The target is a GFA family protein from Alphaproteobacteria, and the sequence shown may be one domain of it: MRVSVCHCLDCQKRSGSAFAVQARWPEEQVTTDGQSKTWVHFADSGNRITHHFCADCGSTVHFRIEGKFDGLVAIPLGAFDDPYFLKPRFSVWEKRKHDWVEILGDKVEHSQ

The binder is a minibinder of 83 residues, and its starting sequence is: GNEEIYDVKNLEDLKKAIEKVKKSGRTGIIRYISKKTGKPFYFRIYMVGGNRIIVVEPLEESEEDKKAFKELRKLVKEAFKNR

The two are predicted to dock like this:
């Protein structure tokens, strides 16, 4: 698994937050009950993004980006029932990071 | 670390382990006893979206671990079948 913080503007808009945080797993490691609602949109790059969201709370619980990270399922960190267990490994698009934000951790790889 | 370990030999054990993980609100470890080999294999279990999604992650990636994962994955899918 890999946990990434993304500061790009698309991720800010998509998450409704100052940045997005998600973890990715091979699809075979993730089992769903098939009851989630689906929403599809296209990124600025043109990639089709499929979101599965919880009908009870309206939050995205997993999503896939067609043409990127093939075979991986992305799960927003806040969707985990134990959200404090996972820590970021990457902080990307930091040229769009808000100046009041700092992503801490000795093992975090930062990129612009 | 300090994750709770749940022993699983079959579907009923797995269902009980999933319920305990749900109640704890904490990430846990499944110690799965393979039916084919009788050996223990370890998997981290995460509950997601108010228990509507389960992530099962092998702690090791040997060929034996991959075979044990396939066994456990069938049980996980079966546990979700009546949802």
């Amino acid at each position: 698994m890999r946990v990434s913080v993304c500061h790009c503007l698309d991720c800010q808009k998509r998450s409704g937050s100052a940045f997005a945080v998600q973890a990715r797993w091979p699809e075979e490691q993730v089992t769903t009950d098939g009851q989630s609602k689906t929403w599809v949109h296209f990124a600025d790059s043109g990639n089709r993004i499929t979101h599965h969201f919880c009908a009870d709370c309206g939050s995205t619980v997993h999503f896939r980006i067609e043409g990127k990270f093939d075979g991986l399922v992305a799960i927003p960190l806040g969707a985990f029932d134990d959200p404090y267990f996972l820590k970021p490994r990457f902080s990307v698009w930091e040229k769009r990071k808000h100046d009041w934000v700092e992503i801490l951790g000795d093992k975090v790889e930062h990129s612009q | 670390g300090n994750e709770e370990i749940y022993d699983v030999k079959n579907l009923e054990d797995l269902k009980k382990a999933i319920e305990k993980v749900k109640k704890s609100g904490r990430t846990g470890i499944i110690r799965y006893i393979s039916k084919k080999t009788g050996k223990p294999f370890y998997f981290r279990i995460y509950m997601v979206g108010g228990n509507r999604i389960i992530v099962v992650e092998p702690l090791e990636e040997s060929e034996e671990d991959k075979k044990a994962f396939k066994e456990l994955r069938k049980l996980v899918k079966e546990a979700f079948k009546n949802r």

The structures and binding effects described here are all computed estimates, and only experiments could confirm them.

## Candidate 1: Val48→Thr/Val56→Ile

Both positions lie on binder strands that run alongside the target. In the incumbent, meaning the best design so far and here the starting one, Val48 sits against the target's Ile75, Ala79 and Phe80. Val56 pairs backbone to backbone with the target's Gln29. The first replacement adds polarity at nearly constant size, and the second adds a little nonpolar bulk.

Predicted affinity is unchanged, so the incumbent stays. Thr48 keeps Ala79 and Phe80 but loses Ile75, while Ile56 keeps the strand pairing. Nearby, the binder's Arg26 gains a salt bridge with the target's Asp82 as Arg52 loses one with Asp33. The similar sizes of the old and new side chains probably explain why so little changes.

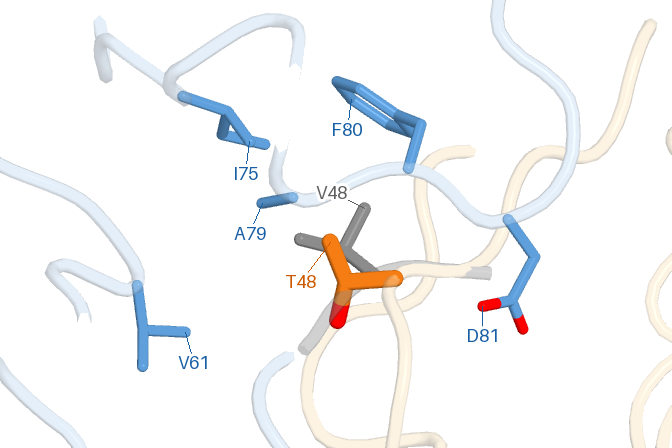
Val48→Thr near the target's Ile75, Ala79 and Phe80, with the old side chain in gray, the new one in orange and the target's residues in blue. The close-ups each come from a single predicted structure, whose polar contacts are dashed; some don't hold up in repeat predictions, and the text doesn't count them.

## Candidate 2: Val76→Thr

Val76 is on the binder's second helix, where it rests against the target's Thr31. The replacement swaps a nonpolar side chain for a polar one of similar size.

This candidate is predicted to bind about as well as the incumbent, which is kept. Thr76 still touches Thr31. A likely reason is that the target's own threonine, part polar and part nonpolar, suits either neighbor.

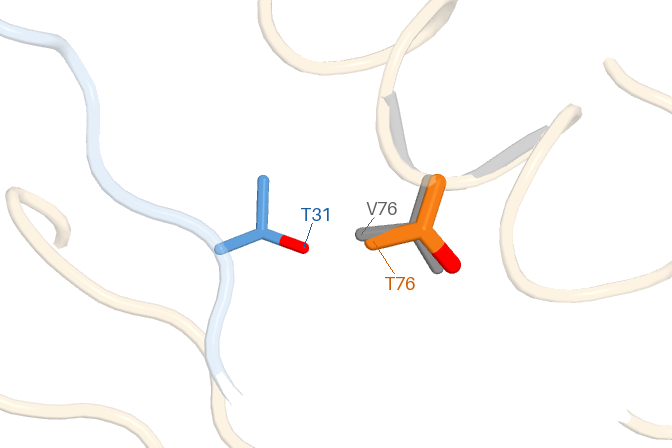
Val76→Thr beside the target's Thr31.

## Candidate 3: Thr27→Leu/Arg52→Ile

Thr27, in a binder loop, touches the target's Phe85 and hydrogen-bonds to Asp82 through both its side chain and its backbone. Arg52, on the fourth strand, pairs with Asp33 through its backbone. Its side chain forms a salt bridge with Asp33 and a hydrogen bond to the backbone of Gln35. Both replacements are nonpolar.

The candidate is a poorer predicted binder, and neither replacement is carried forward. Leu27 keeps Phe85 and the backbone hydrogen bond, but not the side-chain one. Ile52 keeps only its backbone pairing with Asp33. The likely cost is lost polar and charged contact with two acidic target residues, though the pair doesn't show which loss matters more.

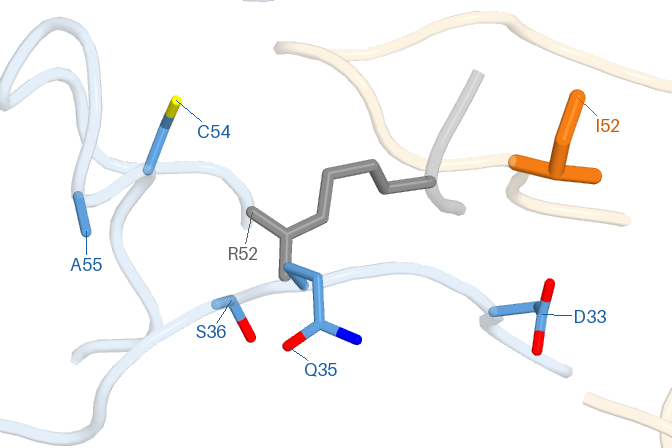
Arg52→Ile near the target's Asp33 and Gln35.

## Candidate 4: Arg44→Tyr/Arg73→Gly

Arg44, on the third strand, lies against the target's Phe85. Arg73, on the second helix, lies against Glu28 and hydrogen-bonds to its backbone. One replacement introduces an aromatic ring, and the other removes a side chain altogether.

Predicted affinity is level with the incumbent's, so the incumbent remains. Tyr44 still covers Phe85, now ring against ring. Gly73 has no side chain to reach the target, and its contact with Glu28 disappears. Arg73's contact may therefore contribute little, unless Tyr44 is making up for its loss.

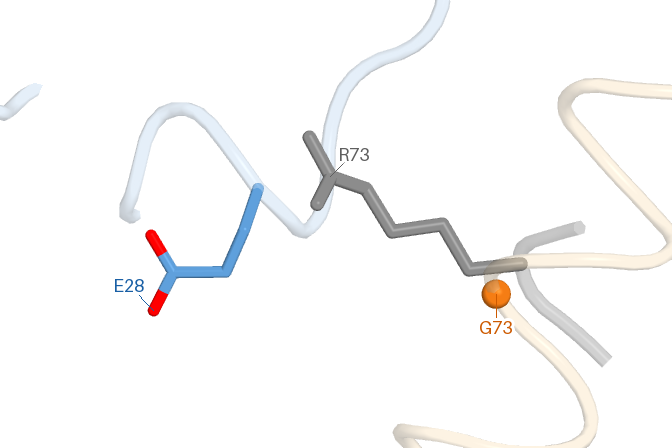
Arg73→Gly near the target's Glu28.

## Candidate 5: Glu57→Arg

Glu57, on the fourth strand, lies against the target's Met1 and Trp25. The replacement reverses its charge and lengthens the side chain.

There is no predicted gain or loss in binding, and the incumbent stands. Arg57 keeps both contacts and adds Gln29, while the neighboring Pro58 loses its own contact with Gln29. Both side chains are long enough to lie along Trp25, which may be why the sign of the charge seems to matter little here.

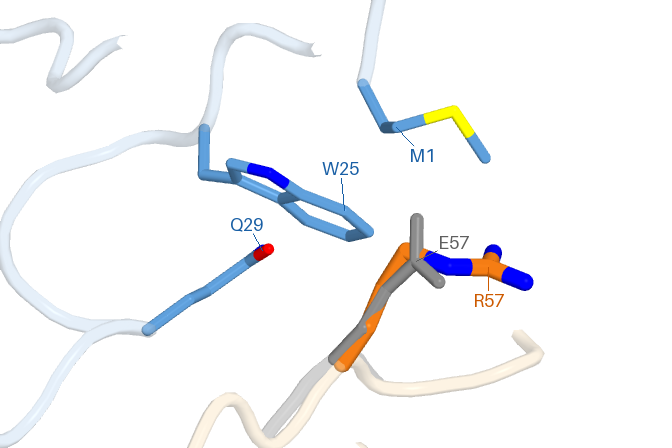
Glu57→Arg near the target's Met1, Trp25 and Gln29.

## Candidate 6: Tyr46→Val/Phe69→Arg

Tyr46, on the third strand, reaches the target's Trp25, Phe80, Phe85 and Leu86. Phe69, on the second helix, covers Glu28 and Gln29. Both replacements remove an aromatic ring.

The candidate matches the incumbent in predicted affinity and does not displace it. Val46 is smaller and touches only Phe80 and Phe85. Arg69 stays on Glu28 and gains a hydrogen bond to its backbone. Elsewhere, Arg26 forms a salt bridge with the target's Asp82, while Arg52 loses its own with Asp33. New polar contacts may be offsetting the lost aromatic ones.

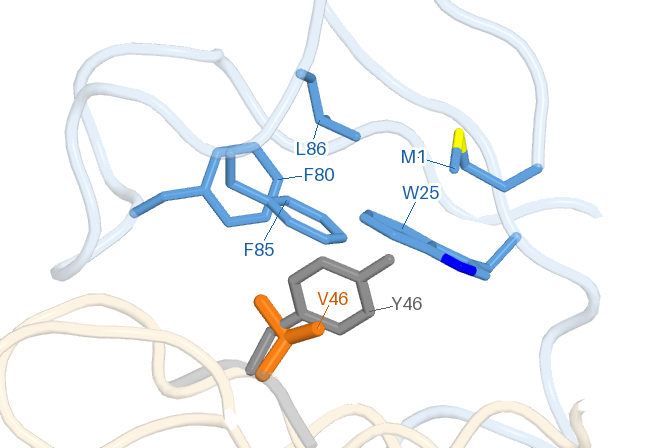
Tyr46→Val near the target's Trp25, Phe80, Phe85 and Leu86.

## Candidate 7: Asn51→Arg

Asn51 sits in the loop between the third and fourth strands and only grazes the target's Asp81. The replacement brings a long, positively charged side chain close to that acidic residue.

Predicted affinity holds steady, and the incumbent is retained. Despite the opposite charges, Arg51 settles into no lasting contact with the target. An exposed side chain that finds no partner would be expected to change little.

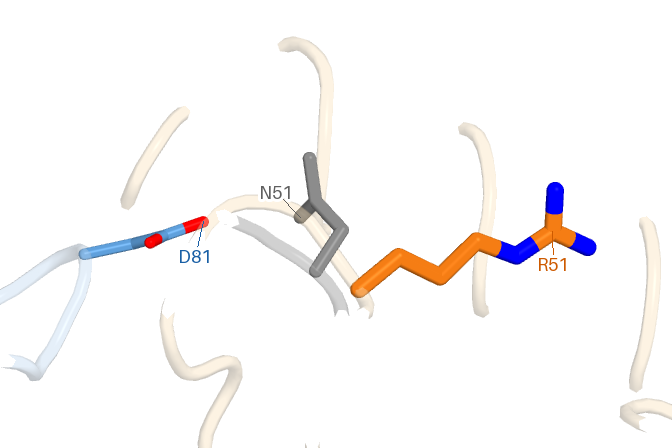
Asn51→Arg near the target's Asp81.

## Candidate 8: Ile54→Thr/Glu57→Leu

Ile54, on the fourth strand, pairs backbone to backbone with the target's Thr31. Glu57, further along the same strand, covers Met1 and Trp25. The first replacement makes a nonpolar position polar, and the second does the reverse.

The candidate is predicted to weaken binding severely, and the incumbent stays. The model doesn't settle on a reliable placement for this binder, so no new contacts can be read. The size of the drop can't be assigned to either replacement.

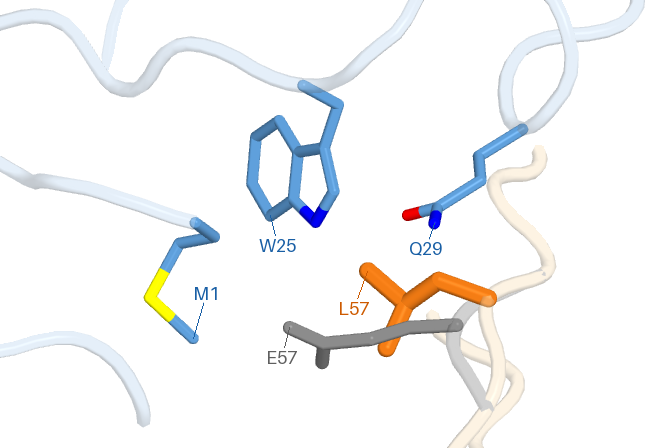
Glu57→Leu laid onto the earlier design's pose, near the target's Met1, Trp25 and Gln29.

## Candidate 9: Glu57→Tyr/Phe80→Tyr

Glu57 again starts out against the target's Met1 and Trp25. Phe80, near the end of the second helix, covers Thr31, Thr32 and Asp33. Both positions become tyrosine.

Predicted affinity is far lower, so neither tyrosine is kept. Tyr57 holds Trp25 and picks up Gln29 but lets go of Met1, and Pro58 loses Gln29. Tyr80 touches the same three residues as Phe80 did. These modest shifts don't explain so large a loss.

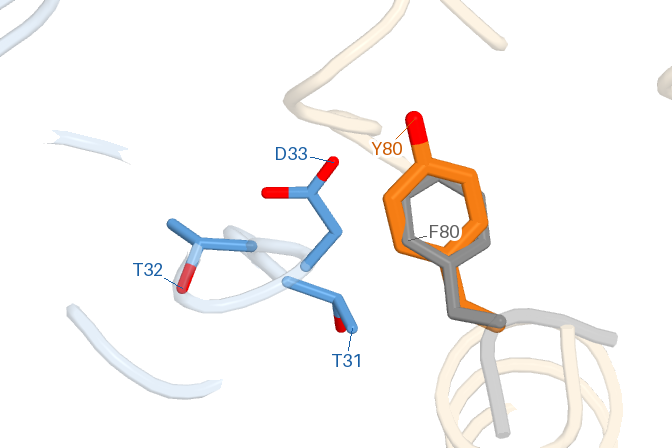
Phe80→Tyr near the target's Thr31, Thr32 and Asp33.

## Candidate 10: Glu57→Val/Arg73→Phe

Here Glu57, on Met1 and Trp25, is replaced together with Arg73, which lies on Glu28 and hydrogen-bonds to its backbone. Two charged side chains become nonpolar.

This is a much poorer predicted binder than the incumbent, which stays in place. Val57 is short and keeps only Trp25. Phe73 spreads across Glu28, Gln29, Val30 and Thr31, yet Phe69 loses Glu28 and Arg52 loses its salt bridge with Asp33. The bulky new ring may be disturbing its neighbors, but the two replacements can't be separated.

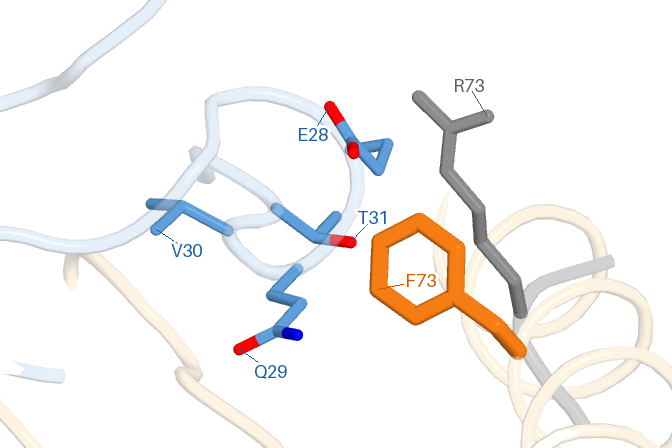
Arg73→Phe near the target's Glu28, Gln29, Val30 and Thr31.

## Candidate 11: Arg52→Lys

Arg52 has its backbone pairing and salt bridge with the target's Asp33, plus its side-chain hydrogen bond to the backbone of Gln35. The replacement keeps the positive charge on a different side chain.

Predicted affinity is essentially the same, and the incumbent is unchanged. Lys52 keeps the backbone pairing but moves its salt bridge to Asp56 and gives up Gln35. With two acidic residues in reach, a positive charge can probably find a partner either way.

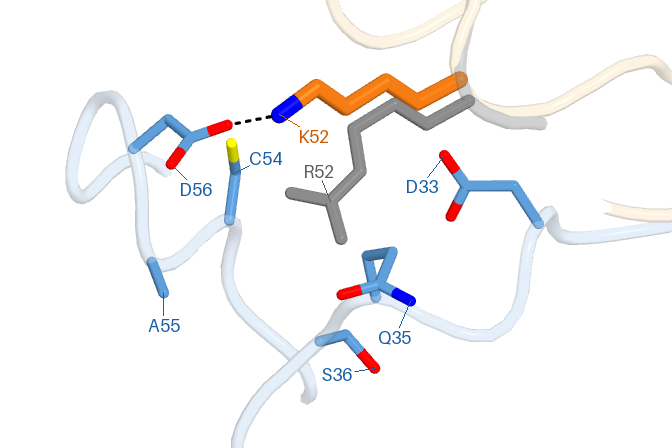
Arg52→Lys near the target's Asp33, Gln35 and Asp56.

## Candidate 12: Met47→Leu

Met47, on the third strand, pairs backbone to backbone with the target's Asp81 and rests against it. The replacement is also nonpolar, but branched rather than long and flexible.

The candidate is predicted to strengthen binding, and Leu47 enters the incumbent. It makes the same contacts with Asp81 as Met47 did. Next to it, Gly49 exchanges its backbone pairing with Ala79 for a backbone hydrogen bond to Asp81. Because the direct contacts are unchanged, they don't account for the gain.

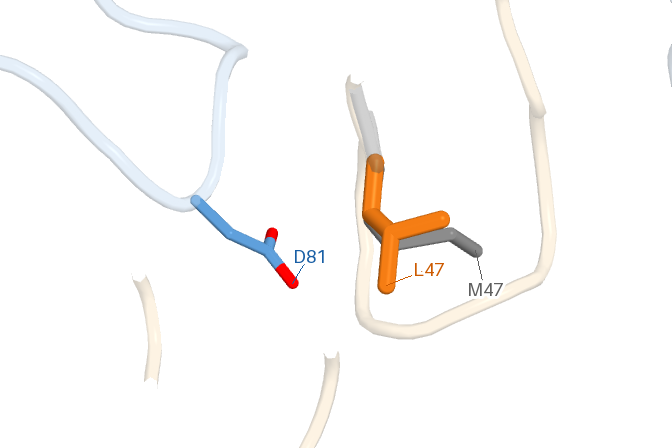
Met47→Leu beside the target's Asp81.

## Candidate 13: Phe80→Ser

Phe80 still covers the target's Thr31, Thr32 and Asp33. The replacement puts a small polar side chain where a large aromatic one was.

Predicted affinity does not move, so the incumbent with Leu47 stays. Ser80 only skims Thr31 and Thr32, and Glu57 loses a hydrogen bond to the backbone of Met1. The ring at position 80 evidently adds little in the model, perhaps because the surface it covers is partly polar.

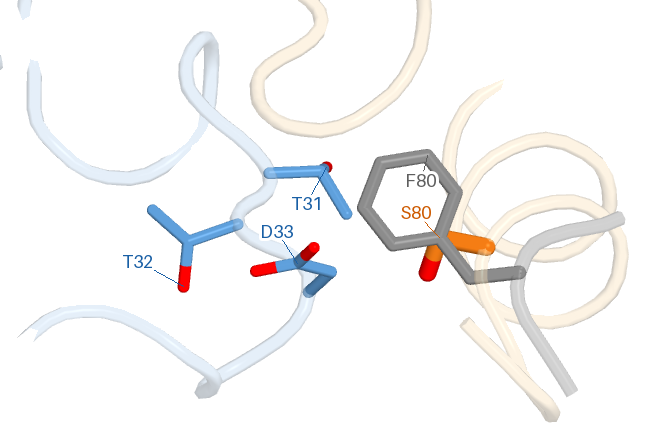
Phe80→Ser near the target's Thr31, Thr32 and Asp33.

## Candidate 14: Gly49→Tyr

Gly49, in the loop after the third strand, offers the target only its backbone, which hydrogen-bonds to Asp81. The replacement adds a large aromatic side chain.

The candidate ties with the incumbent in predicted binding and is not carried forward. Tyr49 reaches Val61 and Ala79, pairs with Ala79 through its backbone and keeps the hydrogen bond to Asp81. Meanwhile Arg52 loses its salt bridge with Asp56. That loss may offset what the ring gains.

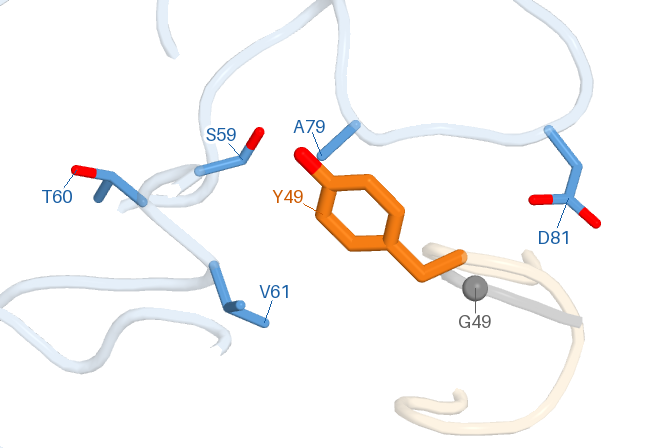
Gly49→Tyr near the target's Val61, Ala79 and Asp81.

## Candidate 15: Glu3→Asp/Ile53→Phe

Glu3, near the start of the binder, lies against the target's Phe85. Ile53, on the fourth strand, sits among Thr32, Val61 and His62. One replacement shortens an acidic side chain, and the other enlarges a nonpolar one.

Predicted affinity is lower, and the incumbent is kept. Asp3 no longer holds on to Phe85. Phe53 touches the same three residues as Ile53, but Val55 shifts from Val30 to Gln29 and Glu57 loses Met1. The larger ring may be crowding this strand, though Asp3 could share the blame.

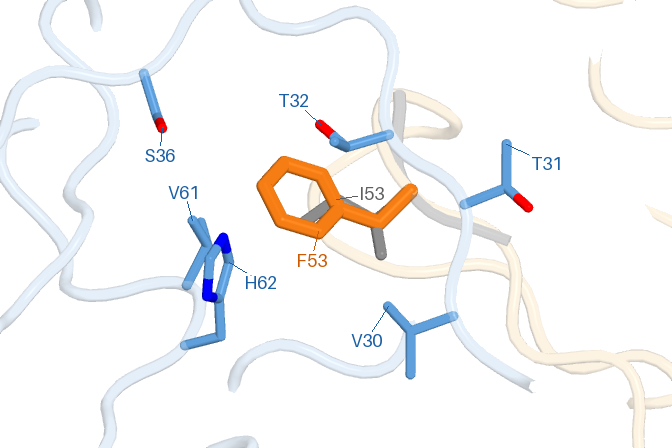
Ile53→Phe near the target's Thr32, Val61 and His62.

## Candidate 16: Arg26→Met/Gly49→Asn

Arg26, in a binder loop, forms a salt bridge with the target's Asp82. Gly49 hydrogen-bonds to Asp81 through its backbone. The first replacement gives up a charge, and the second adds a small polar side chain.

This is a better predicted binder, and both replacements join Leu47 in the incumbent. Met26 only brushes Asp82. Asn49 touches Cys54 and Val61 and pairs backbone to backbone with Ala79, while Glu57 loses its contacts with Met1. The new contacts at position 49 may outweigh the lost salt bridge, but the pair alone can't establish that.

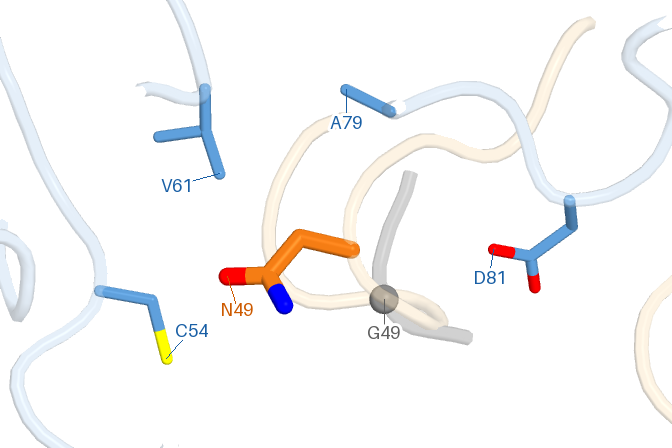
Gly49→Asn near the target's Cys54, Val61, Ala79 and Asp81.

## Candidate 17: Asn49→Gly

This replacement returns position 49 to glycine while leaving Met26 in place. Asn49 touches the target's Cys54 and Val61 and pairs with Ala79.

The candidate is predicted to weaken binding, so Asn49 stays. Gly49 loses all three contacts and regains only the backbone hydrogen bond to Asp81. This isolates the position: with Met26 present, asparagine is favored over glycine, probably because its side chain can reach the target. What Met26 does on its own remains unknown.

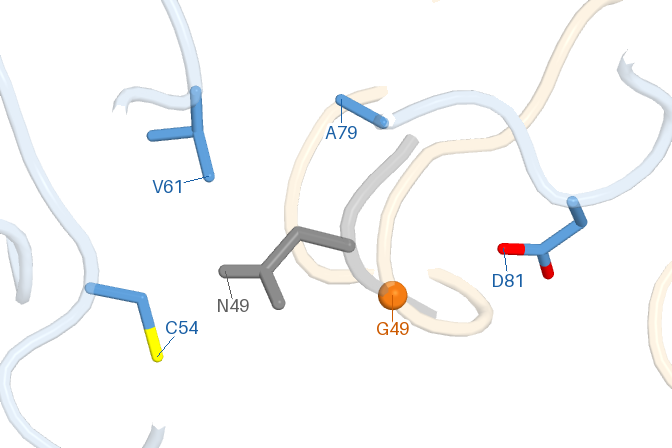
Asn49→Gly near the target's Cys54, Val61, Ala79 and Asp81.

## Candidate 18: Asn51→Gly/Phe80→Met

Asn51 makes no lasting contact with the target in this incumbent. Phe80 covers Thr31, Thr32 and Asp33. One replacement removes a loop side chain, and the other trades a rigid ring for a flexible nonpolar chain.

Predicted affinity is higher, and both replacements are carried forward. Met80 covers the same three residues as Phe80, Gly51 just grazes Asp81, and Asn49 gains a backbone hydrogen bond to Asp81. That extra bond may help, but the contacts don't show which replacement deserves the credit.

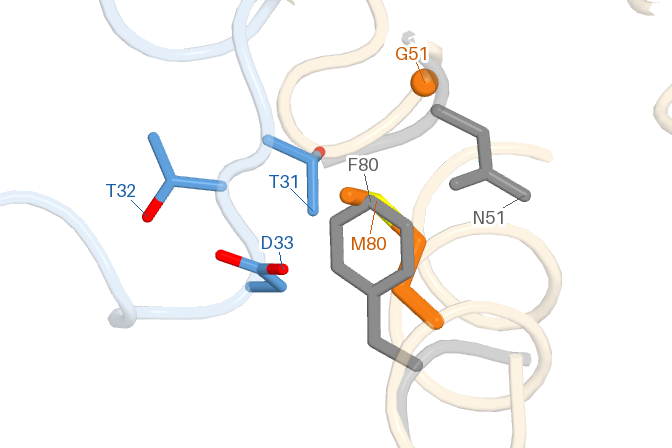
Asn51→Gly/Phe80→Met, with the target's Thr31, Thr32 and Asp33.

## Candidate 19: Leu47→Val

Leu47 pairs with the target's Asp81 and rests against it. The replacement keeps the position nonpolar and branched but makes it smaller.

The result is a poorer predicted binder, and Leu47 remains. Val47 makes the same kinds of contact with Asp81, so the listed contacts don't explain the drop. Less coverage by a smaller side chain is one possibility.

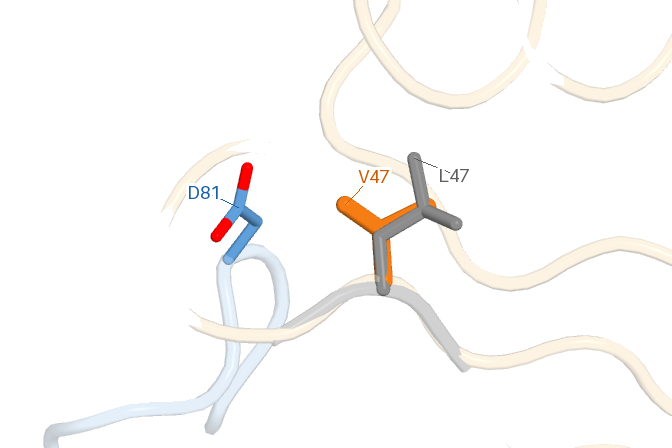
Leu47→Val beside the target's Asp81.

## The final design

The best design overall is the incumbent from candidate 18. It carries Arg26→Met, Met47→Leu, Gly49→Asn, Asn51→Gly and Phe80→Met, and its predicted affinity is much higher than the starting design's.

Final sequence: GNEEIYDVKNLEDLKKAIEKVKKSGMTGIIRYISKKTGKPFYFRIYLVNGGRIIVVEPLEESEEDKKAFKELRKLVKEAMKNR

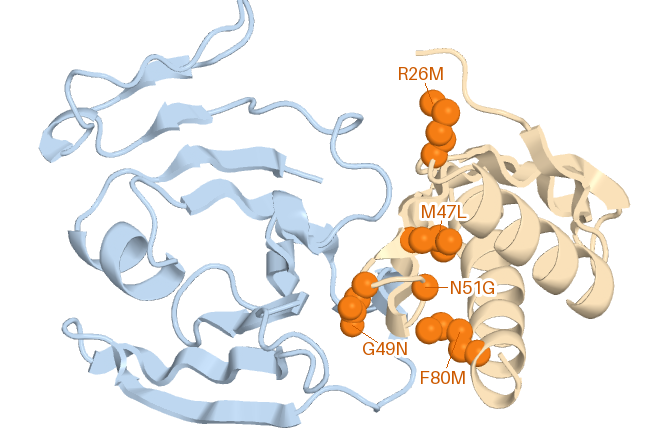
The whole final complex, with the target in pale blue, the binder in pale orange and the side chains that differ from the start as orange spheres.

## What this target wants from a binder

The predictions favor a binder whose third and fourth strands pair with the target's backbone, from Ala79 to Asp81 on one side and from Gln29 to Asp33 on the other. Within that frame, position 47 calls for leucine, which does better than either methionine or valine. Position 49 favors asparagine over glycine, while tyrosine merely equals glycine there.

Position 52 suits a positive charge, arginine or lysine, facing Asp33 and Asp56. Isoleucine there appears only in a weaker pair, alongside the loss of Thr27's side-chain hydrogen bond to Asp82. Position 57 accepts glutamate or arginine. Leucine, tyrosine and valine there all belong to much weaker candidates, but always with a second replacement, so avoiding them is a caution rather than a rule.

The helix positions are more forgiving. Position 76 takes valine or threonine, and position 80 tolerates serine as well as phenylalanine. Methionine at 80 is in the best design, but its benefit can't be separated from that of Gly51. Glycine at 73 costs nothing visible, whereas phenylalanine there comes with a large loss shared with Val57. It also seems prudent to keep Ile53 and Ile54, since replacements at both occur only in weaker pairs.

More contact is not a reliable guide here: Phe73 touches more of the target in a much weaker candidate, while Leu47 improves the prediction without any new contact of its own.